The target is an anti-sigma factor antagonist from Seleniivibrio.

Target sequence: MAFNSETIVFGEKNVEVLYPMHEIDSYNGDEIKTHIKSSIDSSDAVIINCSRVTYLNSSGLRELIQILKNMRDLNKPLYLTSVNEDIMKVFKSTNLNRLFNIHDTNDDAMRYII

Starting binder sequence: MSEELRREYEEIRREYEEVKRRMLESSDEEVKRAFRDGRQAMGWARVFLQSDLDPDDKRLGFEGARRQIEEWRRLLEEVERR

This is the structural model for those sequences.
């Protein structure tokens, strides 16, 4: 299942924004990791915009944590944006919201990149 | 470090299973709904434990599971008082 992406130039920073669709699981998590690997050298940050994501399971969480760890190893920030209310309830109840940098919109996340 | 974290996890898991049993035995609709909403907490905590995250981040998952257990205990007490 393909997803859209875009590179946003903000000041002197390049931000790679990914738009996964439907669910985050082991399959599209691998596609996200591959995309990030191909773009990370030229990017200062990654935003995963969840506006089209309706479901997250434990396989998807495992993939997101791996992506987070990879970004930390590179000392580059990872943001999640536009997480719907149902998923946000799960994030809050499980402390995932304390693990990930979550903002309402891409613009909100970009305030922290500068 | 992993033996200490492993022991912390197993203590939480033991508590979780005890409270889960009480939740499953209840016929109260609010208890049934709360169980469905929170029953994945230990699965999520296990993902934290098995990850490459540092110990402090793994303990965030443990804190989440502990909070779920406490919320369930409070609900069970409230229902028993009705």
């Amino acid at each position: 299942m393909a997803f859209n992406s875009e590179t946003i130039v903000f000041g002197e920073k390049n931000v790679e924004v990914l738009y996964p669709m439907h669910e985050i699981d082991s399959y599209n998590g691998d596609e996200i990791k591959t995309h990030i690997k191909s773009s990370i050298d030229s990017s200062d940050a990654v935003i995963i915009n969840c506006s089209r994501v309706t479901y997250l399971n434990s396989s998807g969480l495992r993939e997101l944590i791996q992506i987070l760890k990879n970004m930390r190893d590179l000392n580059k920030p990872l943001y999640l944006t536009s997480v719907n209310e149902d998923i946000m309830k799960v994030f809050k109840s499980t402390n995932l919201n304390r693990l990930f940098n979550i903002h309402d919109t891409n613009d909100d996340a970009m305030r922290y990149i500068i | 470090m992993s033996e200490e974290l492993r022991r912390e996890y197993e203590e939480i898991r033991r508590e979780y299973e005890e409270v889960k049993r009480r939740m499953l035995e209840s016929s109260d609709e609010e208890v049934k709904r709360a169980f469905r909403d929170g029953r994945q907490a230990m699965g999520w905590a296990r993902v934290f434990l098995q990850s490459d995250l540092d110990p402090d981040d793994k303990r965030l998952g443990f804190e989440g599971a502990r909070r779920q257990i406490e919320e369930w205990r409070r609900l069970l007490e409230e229902v028993e008082r009705r």

Every structure and binding outcome here is a prediction drawn from a modelled interface, not a measurement.

## Variant 1: S51→G/R67→K

Binder loop residue S51 grazes target I65, while R67, on helix 3, hydrogen-bonds to target N95 and the backbone of K92 and S93. The predicted outcome of S51→G/R67→K is no real change in binding. Lysine keeps only the N95 bond, suggesting that another long, positive donor can serve here. The starting design remains the running best.

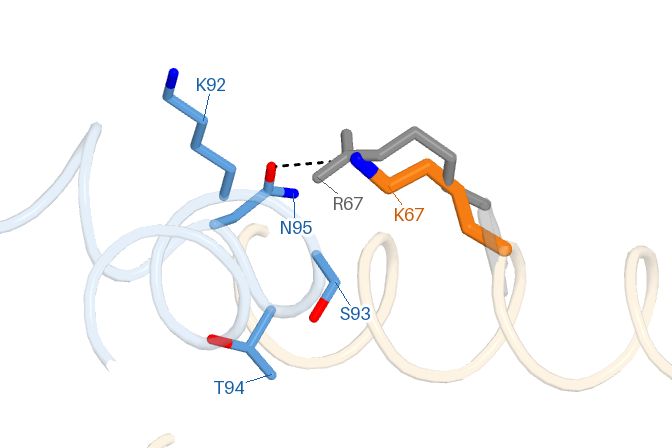
R67→K beside target K92, S93, T94 and N95, with the old side chain gray, the new one orange and target residues blue. Dashes in these pictures mark polar contacts in a single prediction; only those that persist from model to model count as bonds in the text.

## Variant 2: L53→Y/R67→Q

Binder loop residue L53 rests against target I65 and L99, and R67 bonds to target K92, S93 and N95. Introduced into this binder, L53→Y/R67→Q is a large predicted setback for binding. No reliable bound arrangement emerges, so contacts cannot distinguish the effect of tyrosine's bulk from that of losing arginine.

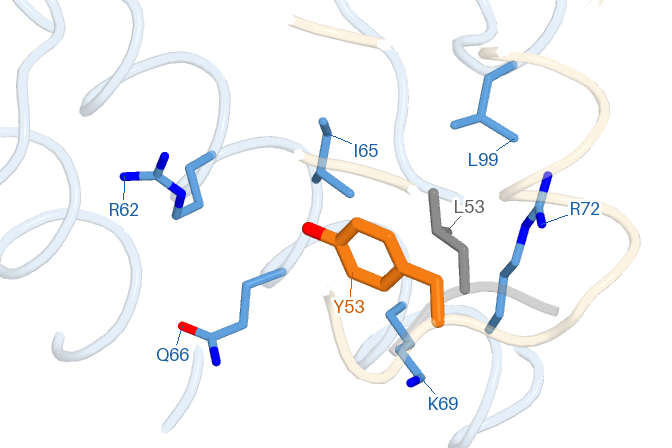
L53→Y among target R62, I65, Q66, K69, R72 and L99.

## Variant 3: Q50→W/R67→L

Q50, on binder helix 2, only brushes target R62, whereas R67 supplies hydrogen bonds around target N95. Owing to Q50→W/R67→L, the complex is predicted to weaken. Neither new residue holds a lasting contact, and the likelier cause is that leucine's side chain cannot donate hydrogen bonds.

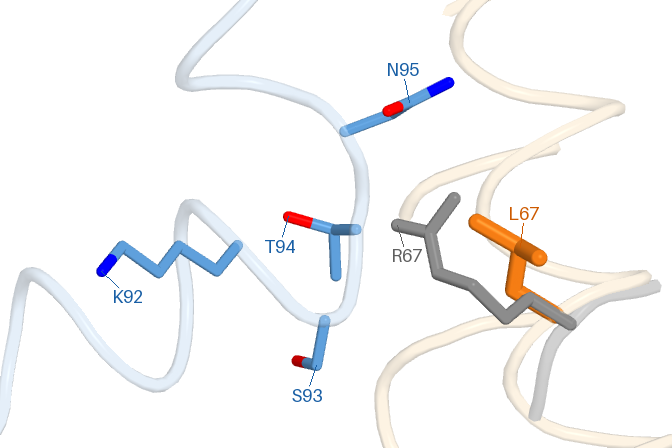
R67→L beside target K92, S93, T94 and N95.

## Variant 4: L60→A

L60, on binder helix 3, lies against target R98 and makes a backbone hydrogen bond to N95. Consider L60→A, which tends to worsen modelled binding. The backbone bond survives but the R98 packing disappears, probably because alanine is too short to reach the arginine.

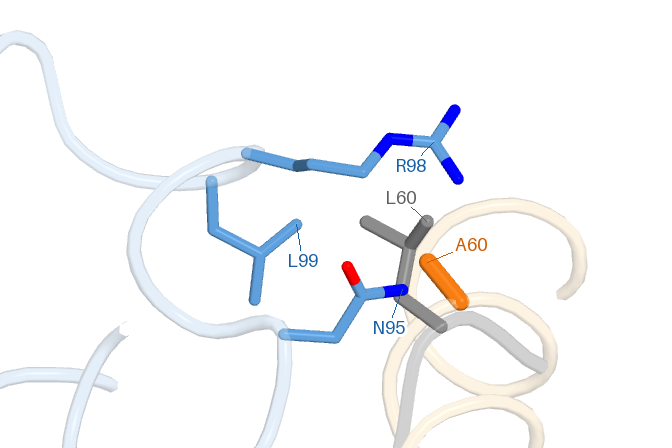
L60→A near target N95, R98 and L99.

## Variant 5: G64→A

G64, on binder helix 3, makes only glancing contact with target S93, T94 and N95. What happens to predicted binding with G64→A is that it goes up sharply. Alanine packs against target T94 and N95, although binder W44 loses contact with target L56. The methyl group plausibly fills a small gap, and alanine also favors a helix more than glycine does. This variant becomes the running best.

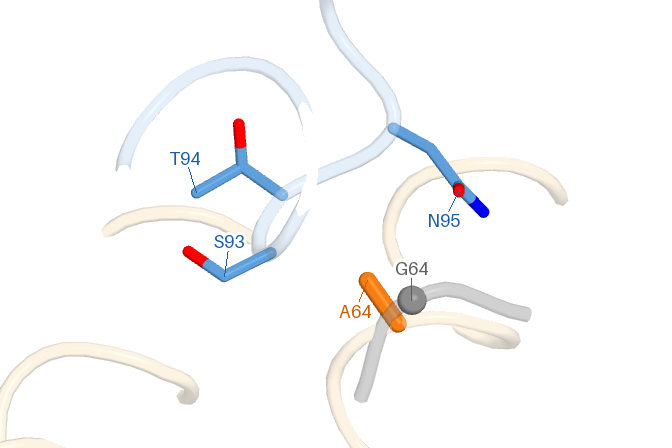
G64→A facing target S93, T94 and N95.

## Variant 6: L53→K/A64→K

Binder L53 contacts target I65 and L99, and A64 sits against target T94 and N95. It seems from the prediction that the L53→K/A64→K variant binds far less strongly than the running best. Its placement is uncertain; charge on a nonpolar patch and crowding at position 64 are both possible causes.

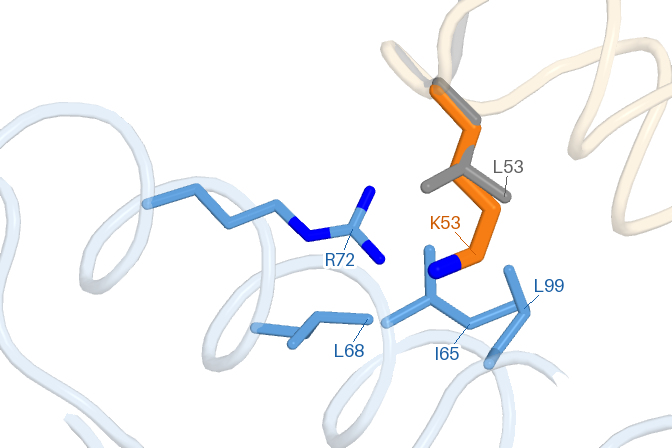
L53→K laid onto the earlier design's pose, near target I65, L68, R72 and L99.

## Variant 7: R46→E

R46, on binder helix 2, has no persistent partner on the target. The computed outcome of R46→E is no real change in binding. Glutamate finds no partner either, which probably explains why the charge reversal is tolerated. It is not carried forward.

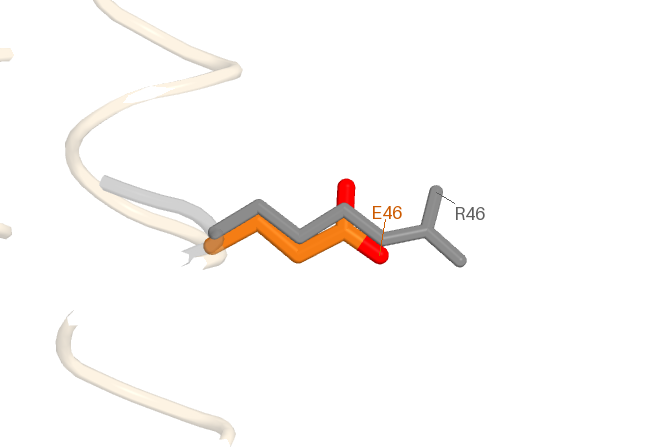
R46→E, with no target residue close enough to draw.

## Variant 8: R67→V

Binder R67, which bonds to target K92, S93 and N95, now changes alone. Introduced into this binder, R67→V is a setback for predicted binding. Valine does not engage the target, supporting the inference that this position needs reach and a hydrogen-bond donor.

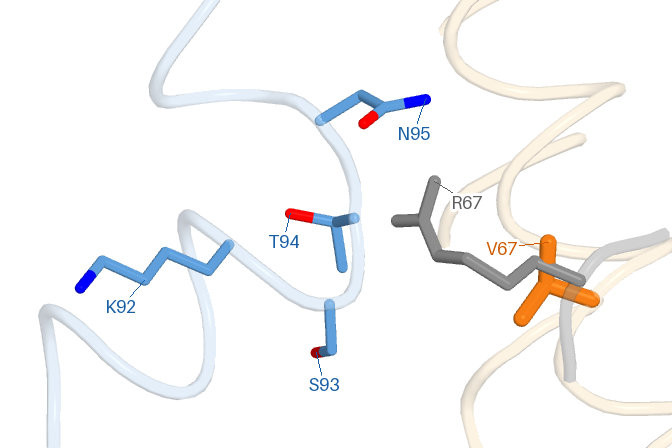
R67→V beside target K92, S93, T94 and N95.

## Variant 9: F48→Y/D57→E

F48, on binder helix 2, packs against target L96 and L99. D57, on helix 3, forms a salt bridge with target R72 and touches L99. Owing to F48→Y/D57→E, the modelled complex strengthens. Tyrosine hydrogen-bonds to the backbone of target T94, N95 and L96, glutamate preserves the contacts of aspartate, and binder A64 loses its packing with target N95. The added hydroxyl is an attractive explanation, but neither substitution is tested alone. Both enter the running best.

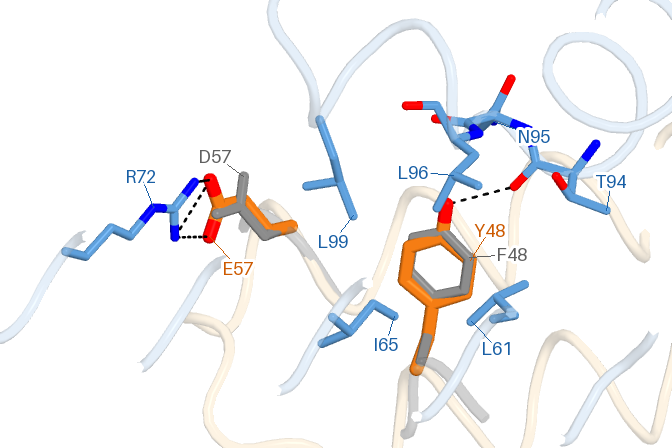
F48→Y/D57→E among target L61, I65, R72, T94, N95, L96 and L99.

## Variant 10: A41→N

A41, on binder helix 2, makes no consistent target contact. Consider A41→N, which tends to worsen computed binding. Asparagine merely skims target S93 and T94, so the contacts do not explain the loss; its lower helix propensity may contribute.

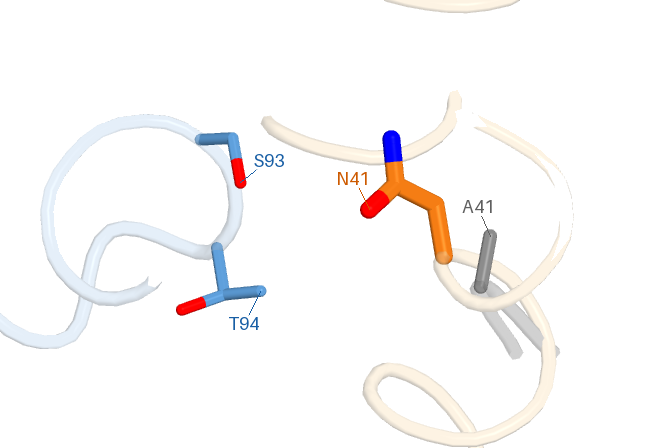
A41→N near target S93 and T94.

## Variant 11: E57→R/A64→S

Binder E57 pairs with target R72 and touches L99, while A64 meets target T94. With E57→R/A64→S, predicted binding goes down steeply. Arginine packs against R72 and L99, and serine retains the T94 contact. Exchanging a salt bridge for adjacent positive charges is the likely penalty, though a cost from serine cannot be excluded.

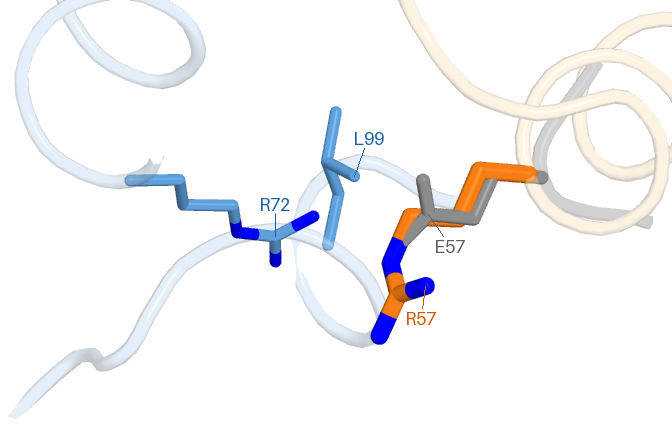
E57→R beside target R72 and L99.

## Variant 12: D54→E

D54 lies in the binder loop without a stable target contact. The D54→E variant seems, in the model, to bind about as strongly as the running best. Glutamate keeps the charge and likewise stays unengaged, so the interface presumably changes little. D54 is retained.

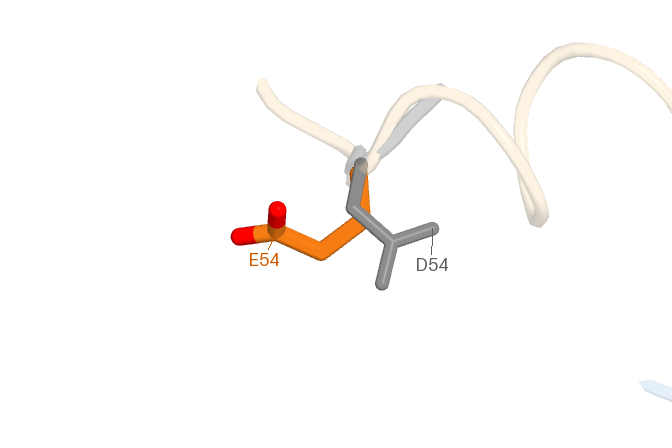
D54→E, with no target residue near enough to show.

## Variant 13: L53→F

Binder L53 covers the nonpolar side chains of target I65 and L99. The expected outcome of L53→F is a loss of binding. Phenylalanine keeps both contacts, and binder Y48 gains packing with target L96, but binder W44 and V47 lose target V90 and L61, respectively. The larger ring may shift how helix 2 sits.

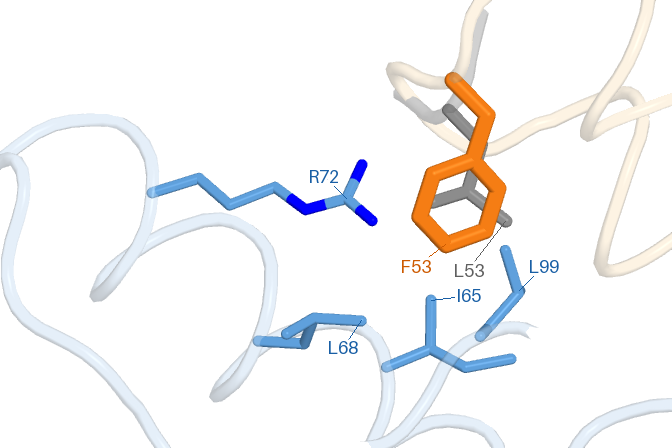
L53→F among target I65, L68, R72 and L99.

## Variant 14: L60→H/E63→K

On binder helix 3, L60 touches target R98 and L99 and bonds to N95, while E63 forms a salt bridge with R98. Introduced together, L60→H/E63→K is a severe setback for modelled binding. Histidine keeps the backbone bond and R98 packing but loses L99, and lysine only grazes N95. The broken salt bridge and reduced nonpolar contact may both matter.

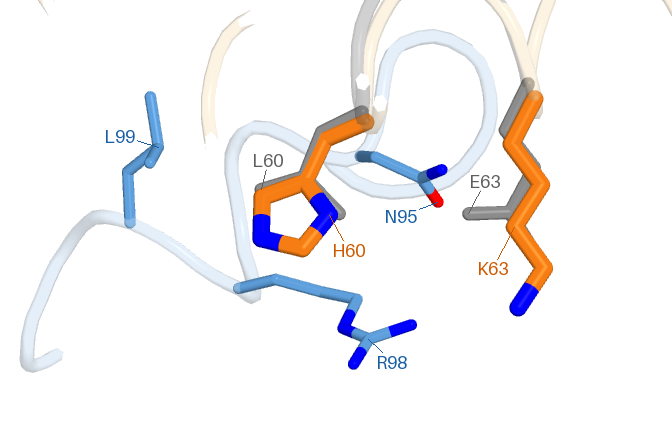
L60→H/E63→K beside target N95, R98 and L99.

## Variant 15: V47→Y/E63→Y

V47, on binder helix 2, nestles against target S58, L61 and R62, and binder E63 pairs with target R98. Owing to V47→Y/E63→Y, the complex is expected to weaken greatly. Without a dependable pose, crowding at position 47 and the missing negative charge at 63 remain conjectures.

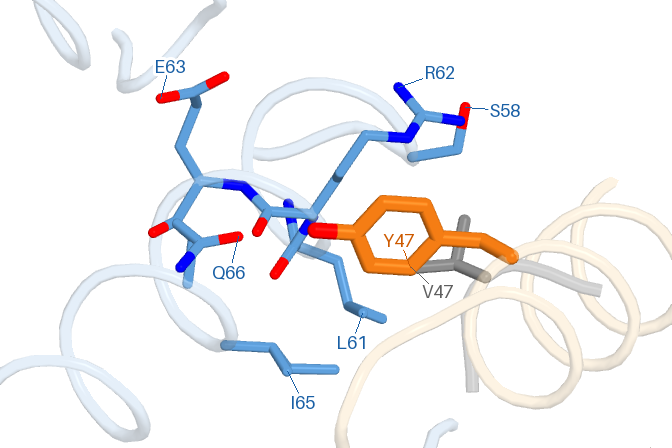
V47→Y laid onto the earlier design's pose, near target S58, L61, R62 and I65.

## Variant 16: L53→D

Binder L53 makes hydrophobic contact with target I65 and L99. Consider L53→D, which is predicted to worsen binding drastically. The binder cannot be placed with confidence, but the single substitution suggests that a short, charged side chain suits this nonpolar surface poorly.

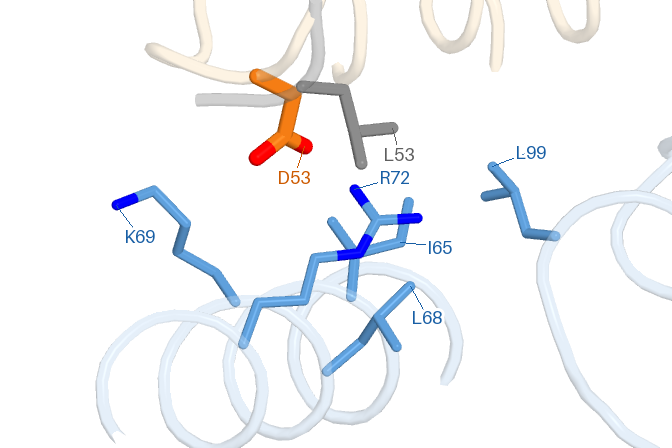
L53→D laid onto the earlier design's pose, near target I65, L68, K69, R72 and L99.

## Variant 17: Q40→I/W44→A

On binder helix 2, Q40 has no regular contact, whereas W44 spans target N57, S58, L61, V90 and T94. What happens to computed binding with Q40→I/W44→A is that it goes up. Isoleucine packs against target N57 and T94, and alanine keeps only T94. Binder A64 regains target N95, while V47 loses target L61 and R67 loses its bond to target S93. Removing the bulky ring may let isoleucine, one turn away, settle against the target, although the two effects are not separated. This variant becomes the running best.

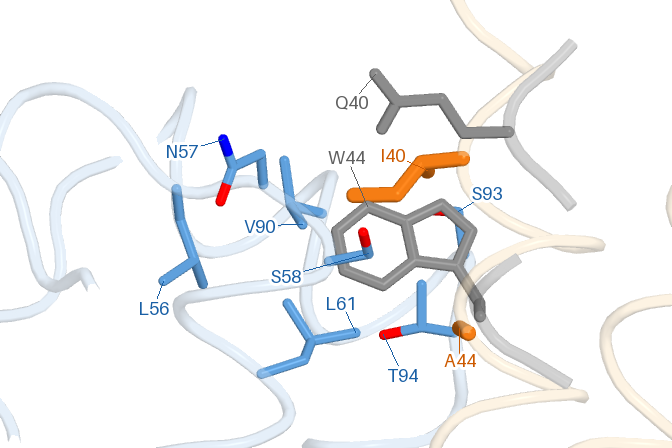
Q40→I/W44→A among target L56, N57, S58, L61, V90, S93 and T94.

## Variant 18: V47→R/L60→R

Binder V47 now touches target S58 and R62, and L60 contacts target N95, R98 and L99. It seems that the V47→R/L60→R variant, as modelled, binds less strongly than the running best. R47 keeps valine's packing and adds hydrogen bonds to target S59 and the S58 backbone, and binder I40 gains target L61. However, R47 approaches target R62, and R60 lies beside target R98 and loses L99. Repulsion between like charges probably outweighs the new contacts.

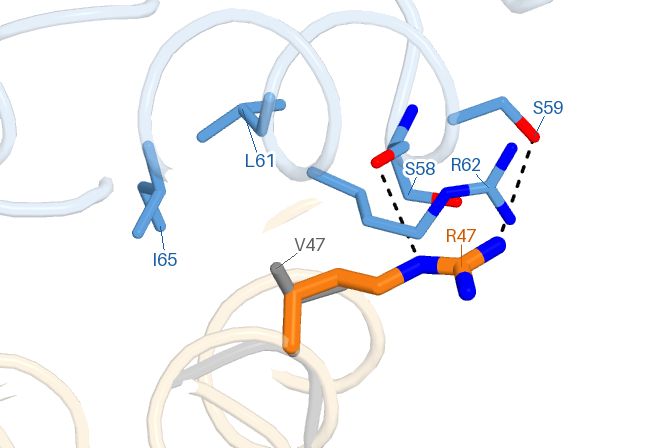
V47→R among target S58, S59, L61, R62 and I65.

## Variant 19: A44→V/R67→Q

Binder A44 touches target T94, and R67 bonds to target N95 and the K92 backbone. The predicted outcome of A44→V/R67→Q is a loss of binding. Valine reaches target L61 as well as T94, and binder Y48 gains packing with target L96, but I40 loses T94 and glutamine holds no contact. The missing arginine bonds fit the earlier losses at position 67, though valine may share responsibility.

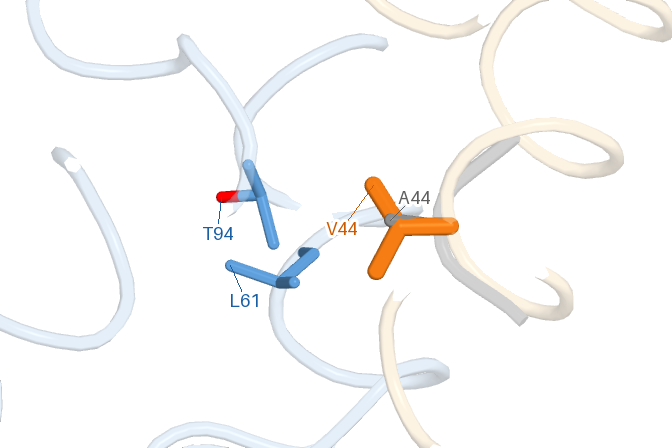
A44→V beside target L61 and T94.

## The final design

The overall best is variant 17, which carries Q40→I/W44→A/F48→Y/D57→E/G64→A. Its interface is confidently modelled, and it is predicted to bind far better than the starting design.

Final binder sequence: MSEELRREYEEIRREYEEVKRRMLESSDEEVKRAFRDGRIAMGAARVYLQSDLDPDEKRLGFEAARRQIEEWRRLLEEVERR

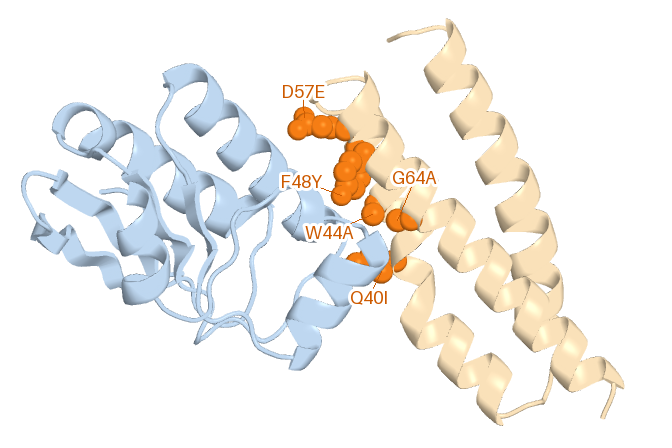
The final complex, with the target pale blue, the binder pale orange and side chains that differ from the start as orange spheres.

The predictions favor a binder that fits closely around target K92 to L96. Alanine at binder position 64 is the only gain traced to a single substitution. Around it, they favor a long, positive donor at 67 (arginine or lysine), Y48 bonding to the target backbone, and I40 alongside a small A44. Y48 is supported only together with E57, and I40 and A44 only as a pair.

Elsewhere, the favored binder uses aliphatic side chains of moderate size: V47 against target S58 and R62, L53 against target I65 and L99, and L60 against target R98 and L99. Acidic residues at binder positions 57 and 63 complement target R72 and R98. The predictions disfavor aromatic or charged residues at 53, alanine at 60, asparagine at 41 and uncharged replacements at 67. On the evidence of paired substitutions, they also disfavor positive charge at 47, 57, 60 and 63, where the binder faces the target's arginines.